# Designing a nanobody against YbeY

The target is the rRNA maturation RNase YbeY from Candidatus Harrisonbacteria. The binding site spans several strands, a proline-containing loop and the end of a helix.

Target sequence: MKYGSVIVTEKKLEAYKKETAALVRRFLRLMGENDGYVEIYLVGNKFMEKNVLSFPAPNDVPRPDIKGKMLGEVYLNPIYIKSKKENFKYMLIHGLLHLLGYDHKRKTDRIVMEQKENELLVLLLDRQHPKKGKRT

Starting nanobody: QVQLQESGGGLVQAGGSLRLSCAGSGRDLSDFLLAWFRQAPGKEREFVSSIGFIGGYTVYRDSVKGRFTIARDNAANAVYLQMNSLKPEDTAVYYCAAQEAGSRDFYWGQGTQVTVSS

Modelled complex:
């Protein structure tokens, strides 16, 4: 089952597509959202001068075109992220957590969300490797 | 605080057209998801159409697809619904709604009445 789509809005952003799709797929698996579907828009500074914006799927907006649970949309600007020397994977995880209901409006919520972000960043770097002796 | 005001409703014969407008104030809506809902008497409010953050994805209720077109004008802080080939079943109060990034909740307008006579 396809867990999402990555829409590239400018040619220079194509280089980020594979990494983004792979991270989203692993994120959804780790979070137990095996039926989840997300849309990621890779955008540049003409579109927004921000690192990431998330729109959790609003109540009562149907998506009959999607097989599975529509979680929402993330707008991610790799050019802005790079220019601010921020971590691309961290910003994507941050955006994805908002789709699952994490927020940082209160100090206690921010601490919980930051702890989760750090945990996920570590786990995604420690991804499971195929067993020795399996096909490459 | 976001305020939304709909306009452009009225009485129209079946097969006719109307253009609804929704003006936003209090905040710049360019980074909001904007939507139209409708509610007929005695029924629950139902989704009609939405348009995502700047240049974003449009969604239509199946019964209006091909007849209705949602559009946004960020310079005017507004969203529109062009309604063509209207049917009596489209009779309802139409509500503009706006979703801020990070929220599942909408800000709501007061509604504008659309009546389609046969």
């Amino acid at each position: 089952m396809k867990y999402g789509s990555v829409i590239v809005t400018e040619k220079k952003l194509e280089a980020y597509k594979k990494e983004t799709a792979a991270l989203v797929r692993r994120f959804l698996r780790l979070m137990g959202e095996n039926d989840g579907y997300v849309e990621i828009y890779l955008v540049g500074n003409k579109f927004m001068e921000k690192n990431v914006l998330s729109f959790p799927a609003p109540n009562d907006v149907p998506r009959p075109d999607i097989k599975g649970k529509m979680l929402g949309e993330v707008y991610l600007n790799p050019i802005y992220i790079k220019s601010k020397k921020e971590n691309f994977k961290y910003m994507l995880i941050h955006g994805l957590l908002h789709l699952l209901g994490y927020d940082h409006k209160r100090k206690t919520d921010r601490i919980v969300m930051e702890q989760k972000e750090n945990e996920l960043l570590v786990l995604l770097l420690d991804r499971q490797h195929p067993k020795k002796g399996k096909r490459t | 605080q976001v305020q939304l005001q709909e306009s452009g409703g009225g009485l129209v014969q079946a097969g006719g057209s109307l253009r609804l407008s929704c003006a936003g104030s209090g905040r710049d809506l360019s980074d909001f998801l904007l939507a139209w809902f409708r509610q007929a008497p005695g029924k629950e409010r139902e989704f009609v159409s939405s348009i995502g953050f700047i240049g974003g994805y449009t969604v239509y209720r199946d019964s209006v697809k091909g007849r209705f077109t949602i559009a946004r004008d960020n310079a005017a802080n507004a969203v529109y619904l062009q309604m063509n080939s209207l049917k009596p079943e489209d009779t309802a109060v139409y509500y503009c709604a706006a979703q801020e990034a990070g929220s599942r909740d909408f800000y709501w307008g007061q509604g504008t009445q659309v009546t389609v006579s046969s």

All structures and binding outcomes here come from computation, not experiment. Residues are numbered sequentially along each chain, rather than by an antibody scheme.

At the start, the binder's CDR1 forms a salt bridge with target K50, CDR2 lies against target F47, F55 and Y75, and CDR3 follows the target from L53 to V61. Each mutant is made from and compared with the working design, the best so far.

## I54V and S103G

Q: What follows from trimming two binder side chains, with I54V in CDR2 and S103G in CDR3?

A: The pair is predicted to weaken binding and is dropped. Binder I54 rests on target F47 beforehand, while S103 only grazes target P56. The mutant cannot be placed reliably, so contacts do not explain the loss.

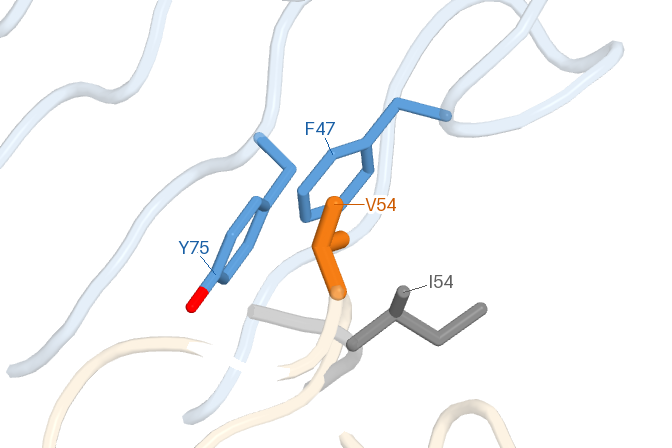
I54V overlaid on the earlier pose near target F47 and Y75, with the old side chain gray, the new one orange and target residues blue. Each close-up shows one of several predicted models, with close polar atoms joined by dashes; the text counts only contacts that most of the models share.

## G102Y and F106Y

Q: How does the binder fare with two CDR3 tyrosines, G102Y and F106Y?

A: Predicted binding strengthens, and both edits enter the working design. Binder Y102 keeps glycine's backbone hydrogen bond with target S54, adds one to the backbone of target V52, and packs against target L53, S54 and H98. Binder Y106 covers target P58 and V61, as phenylalanine does. Position 102 is the likelier contributor, although neither edit is tested alone and contacts also shift elsewhere.

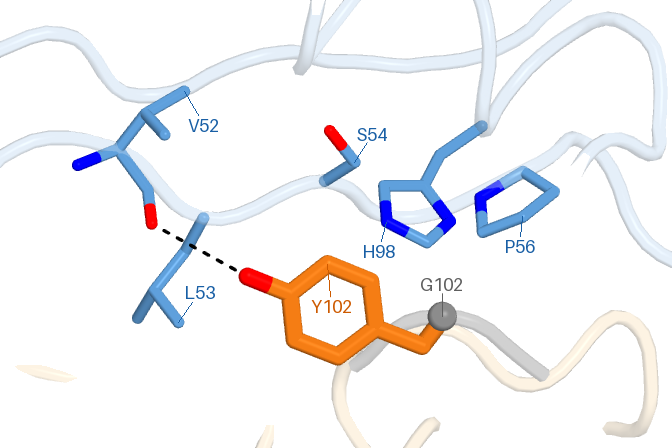
G102Y beside target V52, L53, S54 and H98.

## Q99D

Q: What does Q99D, a shorter, acidic side chain in CDR3, do?

A: It is predicted to weaken binding sharply, so Q99 stays. The glutamine lies on target F55 and hydrogen-bonds to the backbone of target P56. Aspartate has less reach and lacks the amide donor, a plausible cause, though the mutant has no dependable pose.

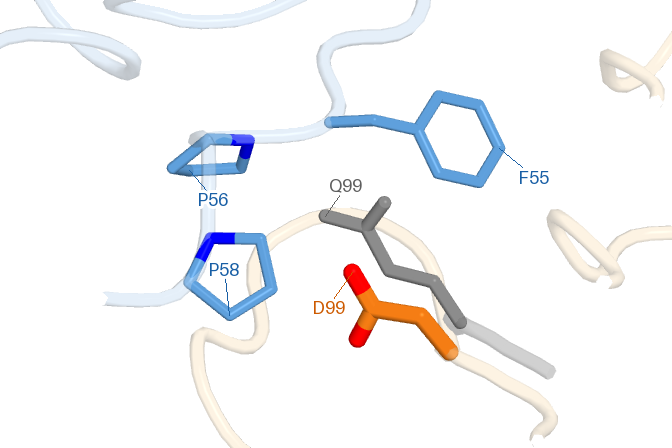
Q99D near target F55, P56 and P58.

## D31N, E100S, Y102F and Y106W

Q: What happens when D31N in CDR1 accompanies E100S, Y102F and Y106W in CDR3?

A: Binding is predicted to weaken greatly, and none is kept. Binder D31 and E100 only brush target F55 in the working design. Y102F removes the hydroxyl that bonds to target V52, and Y106W enlarges the ring against target P58 and V61. With the new pose uncertain, no single edit can be blamed.

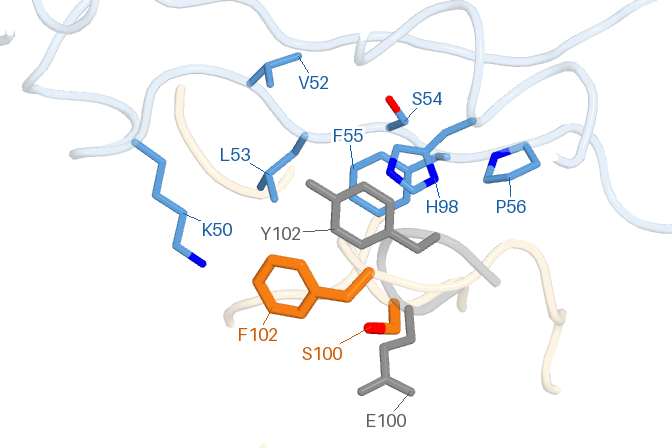
Y102F and E100S overlaid on the earlier pose, near target V52, S54, F55 and H98.

## Y106W

Q: What does the CDR3 edit Y106W do alone?

A: It weakens predicted binding, so tyrosine remains. Binder Y106 touches both target P58 and V61, whereas tryptophan retains only P58. The larger ring seems to fit this loop less well.

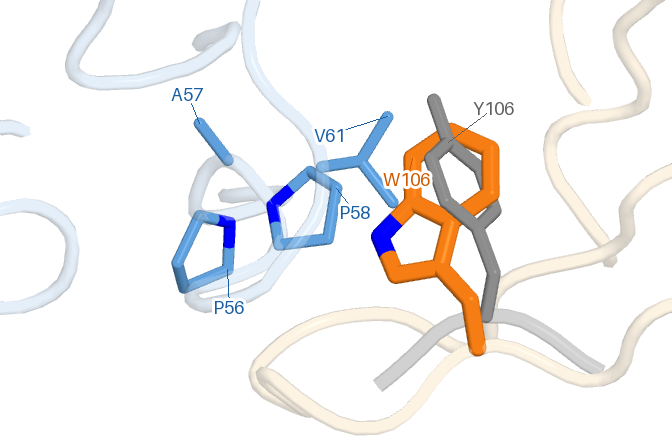
Y106W beside target P58 and V61.

## R104Q

Q: How does removing a CDR3 charge with R104Q affect the design?

A: This mutant is predicted to weaken binding and is set aside. Binder R104 hydrogen-bonds to the target backbone at A57, N59 and L99, while glutamine keeps only the packing against target P56. Arginine's length and multiple donors probably let it bridge loop and helix.

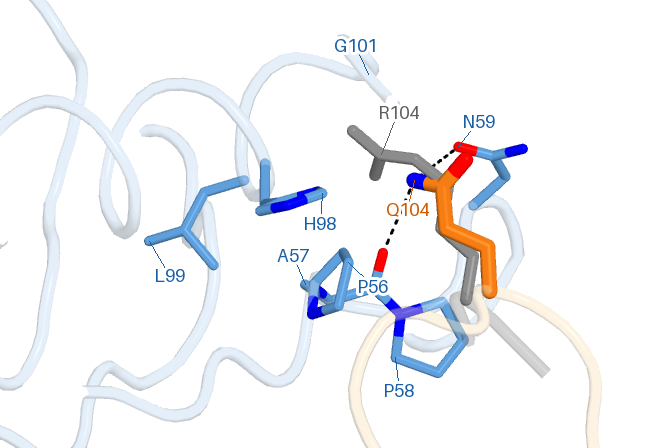
R104Q among target P56, A57, N59 and L99.

## F53L

Q: What comes of F53L, which exchanges a CDR2 ring for a branched side chain?

A: The edit is predicted to strengthen binding greatly and is carried forward. Leucine keeps target F55 and Y75, trades target M48 and L53 for target F47, and restores a backbone hydrogen bond to Y75 seen in the starting design. Its smaller size may let CDR2 settle more favorably on this aromatic patch.

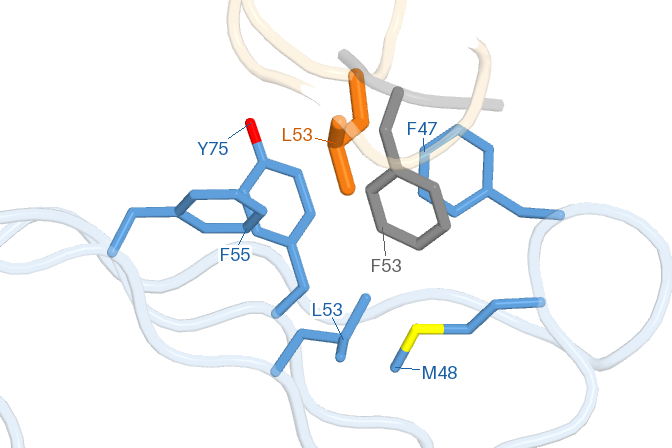
F53L among target F47, M48, L53, F55 and Y75.

## L53A

Q: What if the same position shrinks further, with L53A?

A: Predicted binding weakens steeply, and leucine stays. Alanine merely skims target L53 and F55, losing the packing on target F47 and Y75 and the backbone hydrogen bond. A methyl group is apparently too small to fill the space.

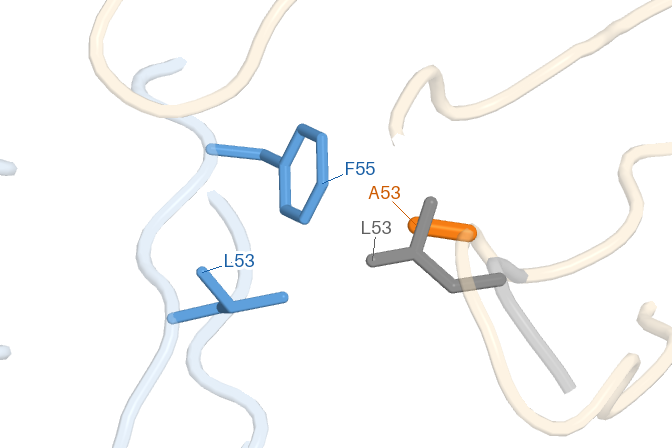
L53A near target L53 and F55, with the old binder overlaid on the new pose.

## D105G

Q: Does removing a CDR3 side chain with D105G matter?

A: It is predicted to strengthen binding and joins the working design. Binder D105 has no lasting contact, and glycine only grazes target D60. In the binder's framework, F37 gains target R63, and F47 moves from target V61 to R63 and D65. Less repulsion near the acidic D60, or a freer backbone, could explain the gain.

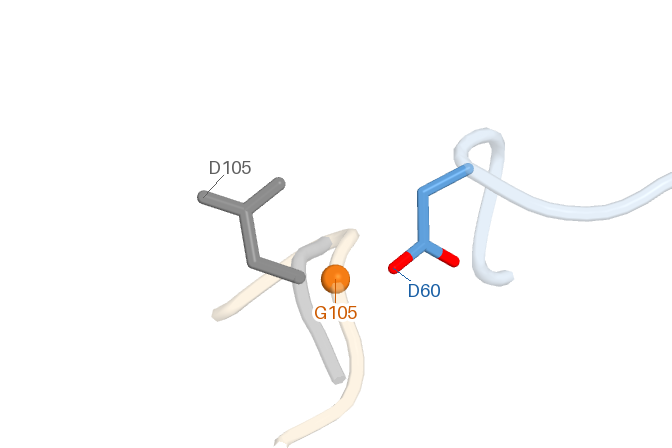
D105G near target D60.

## G52H and S103D

Q: How do G52H in CDR2 and S103D in CDR3 fare together?

A: They are predicted to weaken binding and are discarded. Glycine scarcely reaches target Y75, whereas histidine packs and hydrogen-bonds with target Y41 and Y75. Binder position 103 brushes target P56 either way. These added contacts leave the loss unexplained.

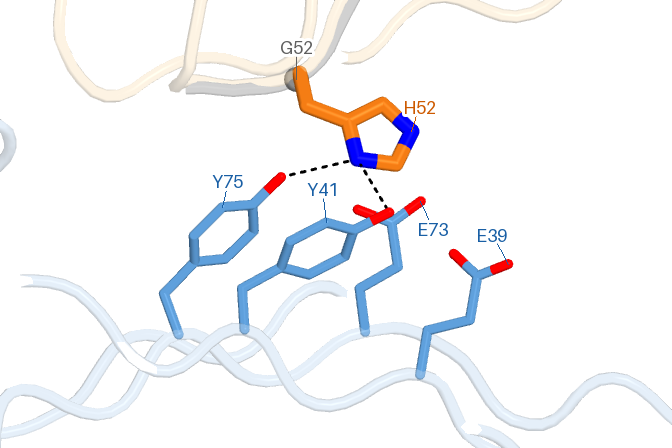
G52H among target E39, Y41, E73 and Y75.

## F32W, L33I, I54V and G55A

Q: What results from F32W and L33I in CDR1 with I54V and G55A in CDR2?

A: Together they strengthen predicted binding, and all four are kept. Binder I33 retains target F55 but leaves Y75, and V54 retains target T9, F47 and Y75 but leaves V43. Binder position 32 stays marginal, and 55 still has no steady partner. The contacts offer no clear reason for the gain.

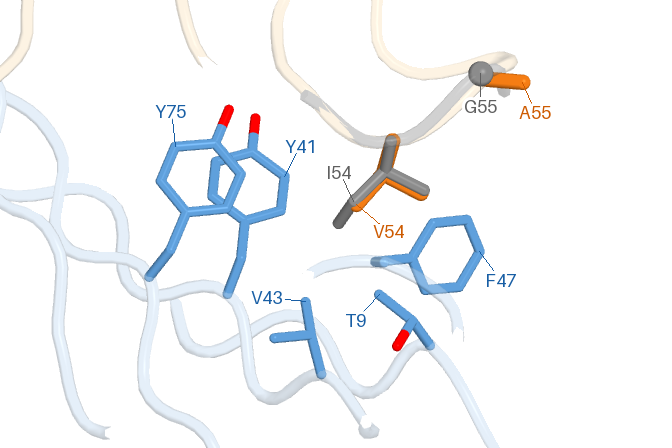
I54V and G55A near target T9, V43, F47 and Y75.

## L53W and Y102G

Q: What if L53W adds bulk to CDR2 while Y102G removes it from CDR3?

A: Binding is predicted to weaken severely, so the working design stands. Binder W53 touches more of the target and bonds to the backbone of target F47, but loses the bond to Y75. Binder G102 keeps only its backbone pairing with target S54. Losing the tyrosine is a likely cost, though tryptophan may contribute.

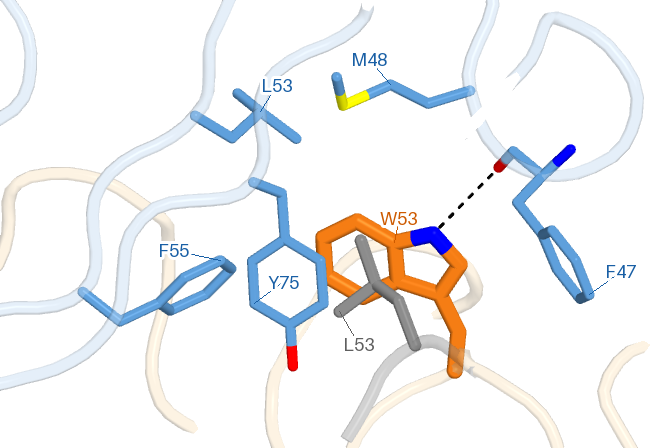
L53W among target F47, L53, F55 and Y75.

## I33F and E100L

Q: How does the design respond to I33F in CDR1 and E100L in CDR3?

A: The pair greatly weakens predicted binding and is dropped. Binder F33 keeps target F55 and reaches E73, while position 100 still only skims F55. A bulky ring beside an acidic residue may be unfavorable, but the edits are not separated.

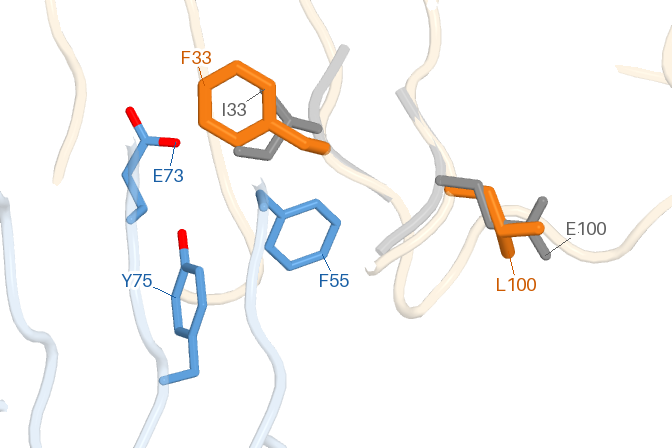
I33F and E100L near target F55, E73 and Y75.

## D31I, I33L, L53A and Y106F

Q: What do D31I, I33L, L53A and Y106F, spread over all three CDRs, do?

A: They are predicted to weaken binding heavily, and none is retained. D31I trades the salt bridge with target K50 for packing on target L53, and I33L loosens contact with target F55. L53A and Y106F lose backbone hydrogen bonds to target Y75 and D60, respectively. Given its earlier result alone, L53A probably accounts for part of the loss.

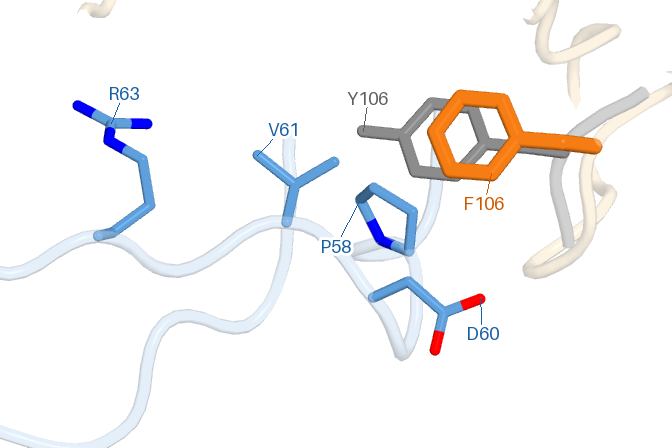
Y106F beside target P58, D60, V61 and R63.

## I33W

Q: What does I33W in CDR1 do as a single edit?

A: Predicted binding weakens sharply, so isoleucine stays. Tryptophan keeps target F55 and adds a hydrogen bond to E73. However, binder F37 loses target R63, Q99 loses target P58, and R104 loses its backbone bond with target N59. The large ring may push the binder out of register with the loop.

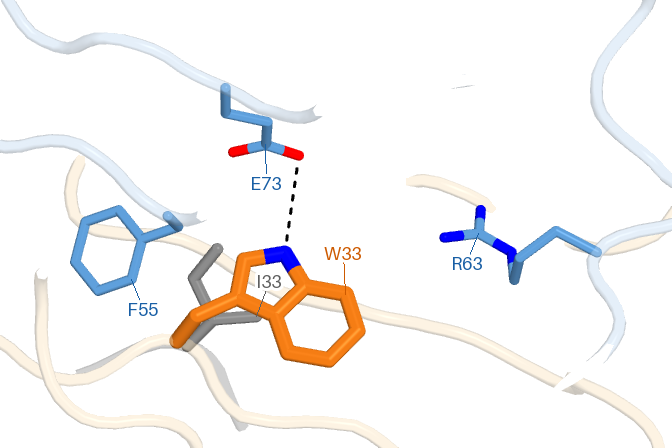
I33W near target F55, R63 and E73.

## Y106N

Q: How does a small polar residue in CDR3, Y106N, compare?

A: It is predicted to weaken binding greatly and is not kept. Tyrosine lies against target P58 and V61 and makes a backbone hydrogen bond to D60, while asparagine hardly reaches them. This nonpolar stretch seems to need a broader surface.

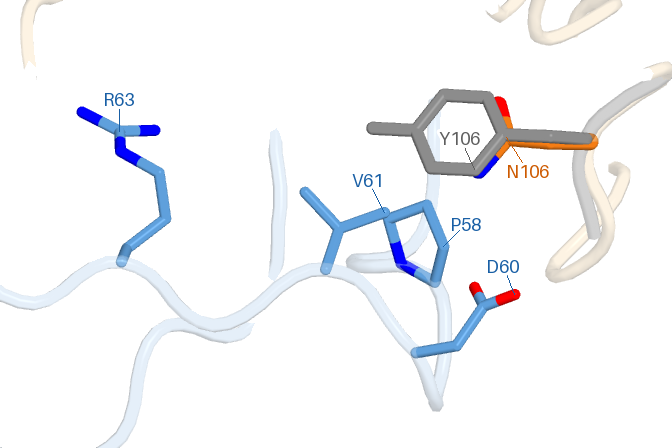
Y106N beside target P58, D60 and V61.

## The final design

The overall best carries F32W, L33I, F53L, I54V, G55A, G102Y, D105G and F106Y. Together they are predicted to strengthen binding greatly over the start, with a confidently modelled interface.

Final nanobody: QVQLQESGGGLVQAGGSLRLSCAGSGRDLSDWILAWFRQAPGKEREFVSSIGLVAGYTVYRDSVKGRFTIARDNAANAVYLQMNSLKPEDTAVYYCAAQEAYSRGYYWGQGTQVTVSS

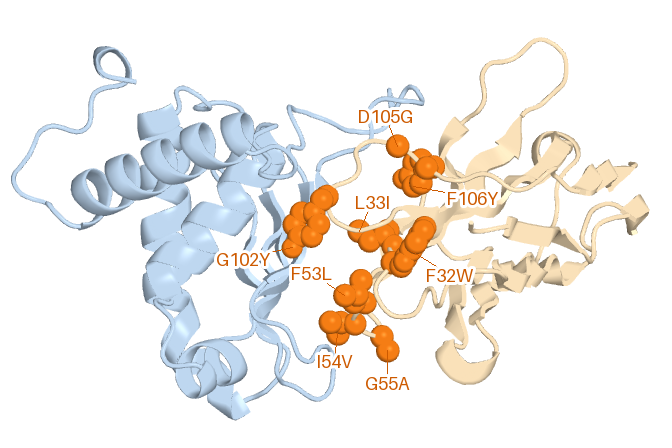
The whole final complex, with the target pale blue, the binder pale orange and side chains that differ from the start as orange spheres.

## What this target wants

Around target F55 and Y75, the predictions favor medium aliphatic side chains: leucine at binder position 53, supported by I33 and V54. Alanine at 53 and bulky aromatics at 33 are best avoided. Nearby, binder D31 pairs with target K50, though its contribution is never isolated.

In CDR3, the predictions favor long hydrogen-bond donors, Q99 and R104, that reach the target backbone. They also favor tyrosine at 102, against the target's strand and H98, and at 106, across target P58 and V61, where tryptophan and asparagine both fall short. Glycine is preferred to aspartate at 105. Added contacts alone do not ensure stronger predicted binding; the favored side chains fit their space while preserving backbone hydrogen bonds.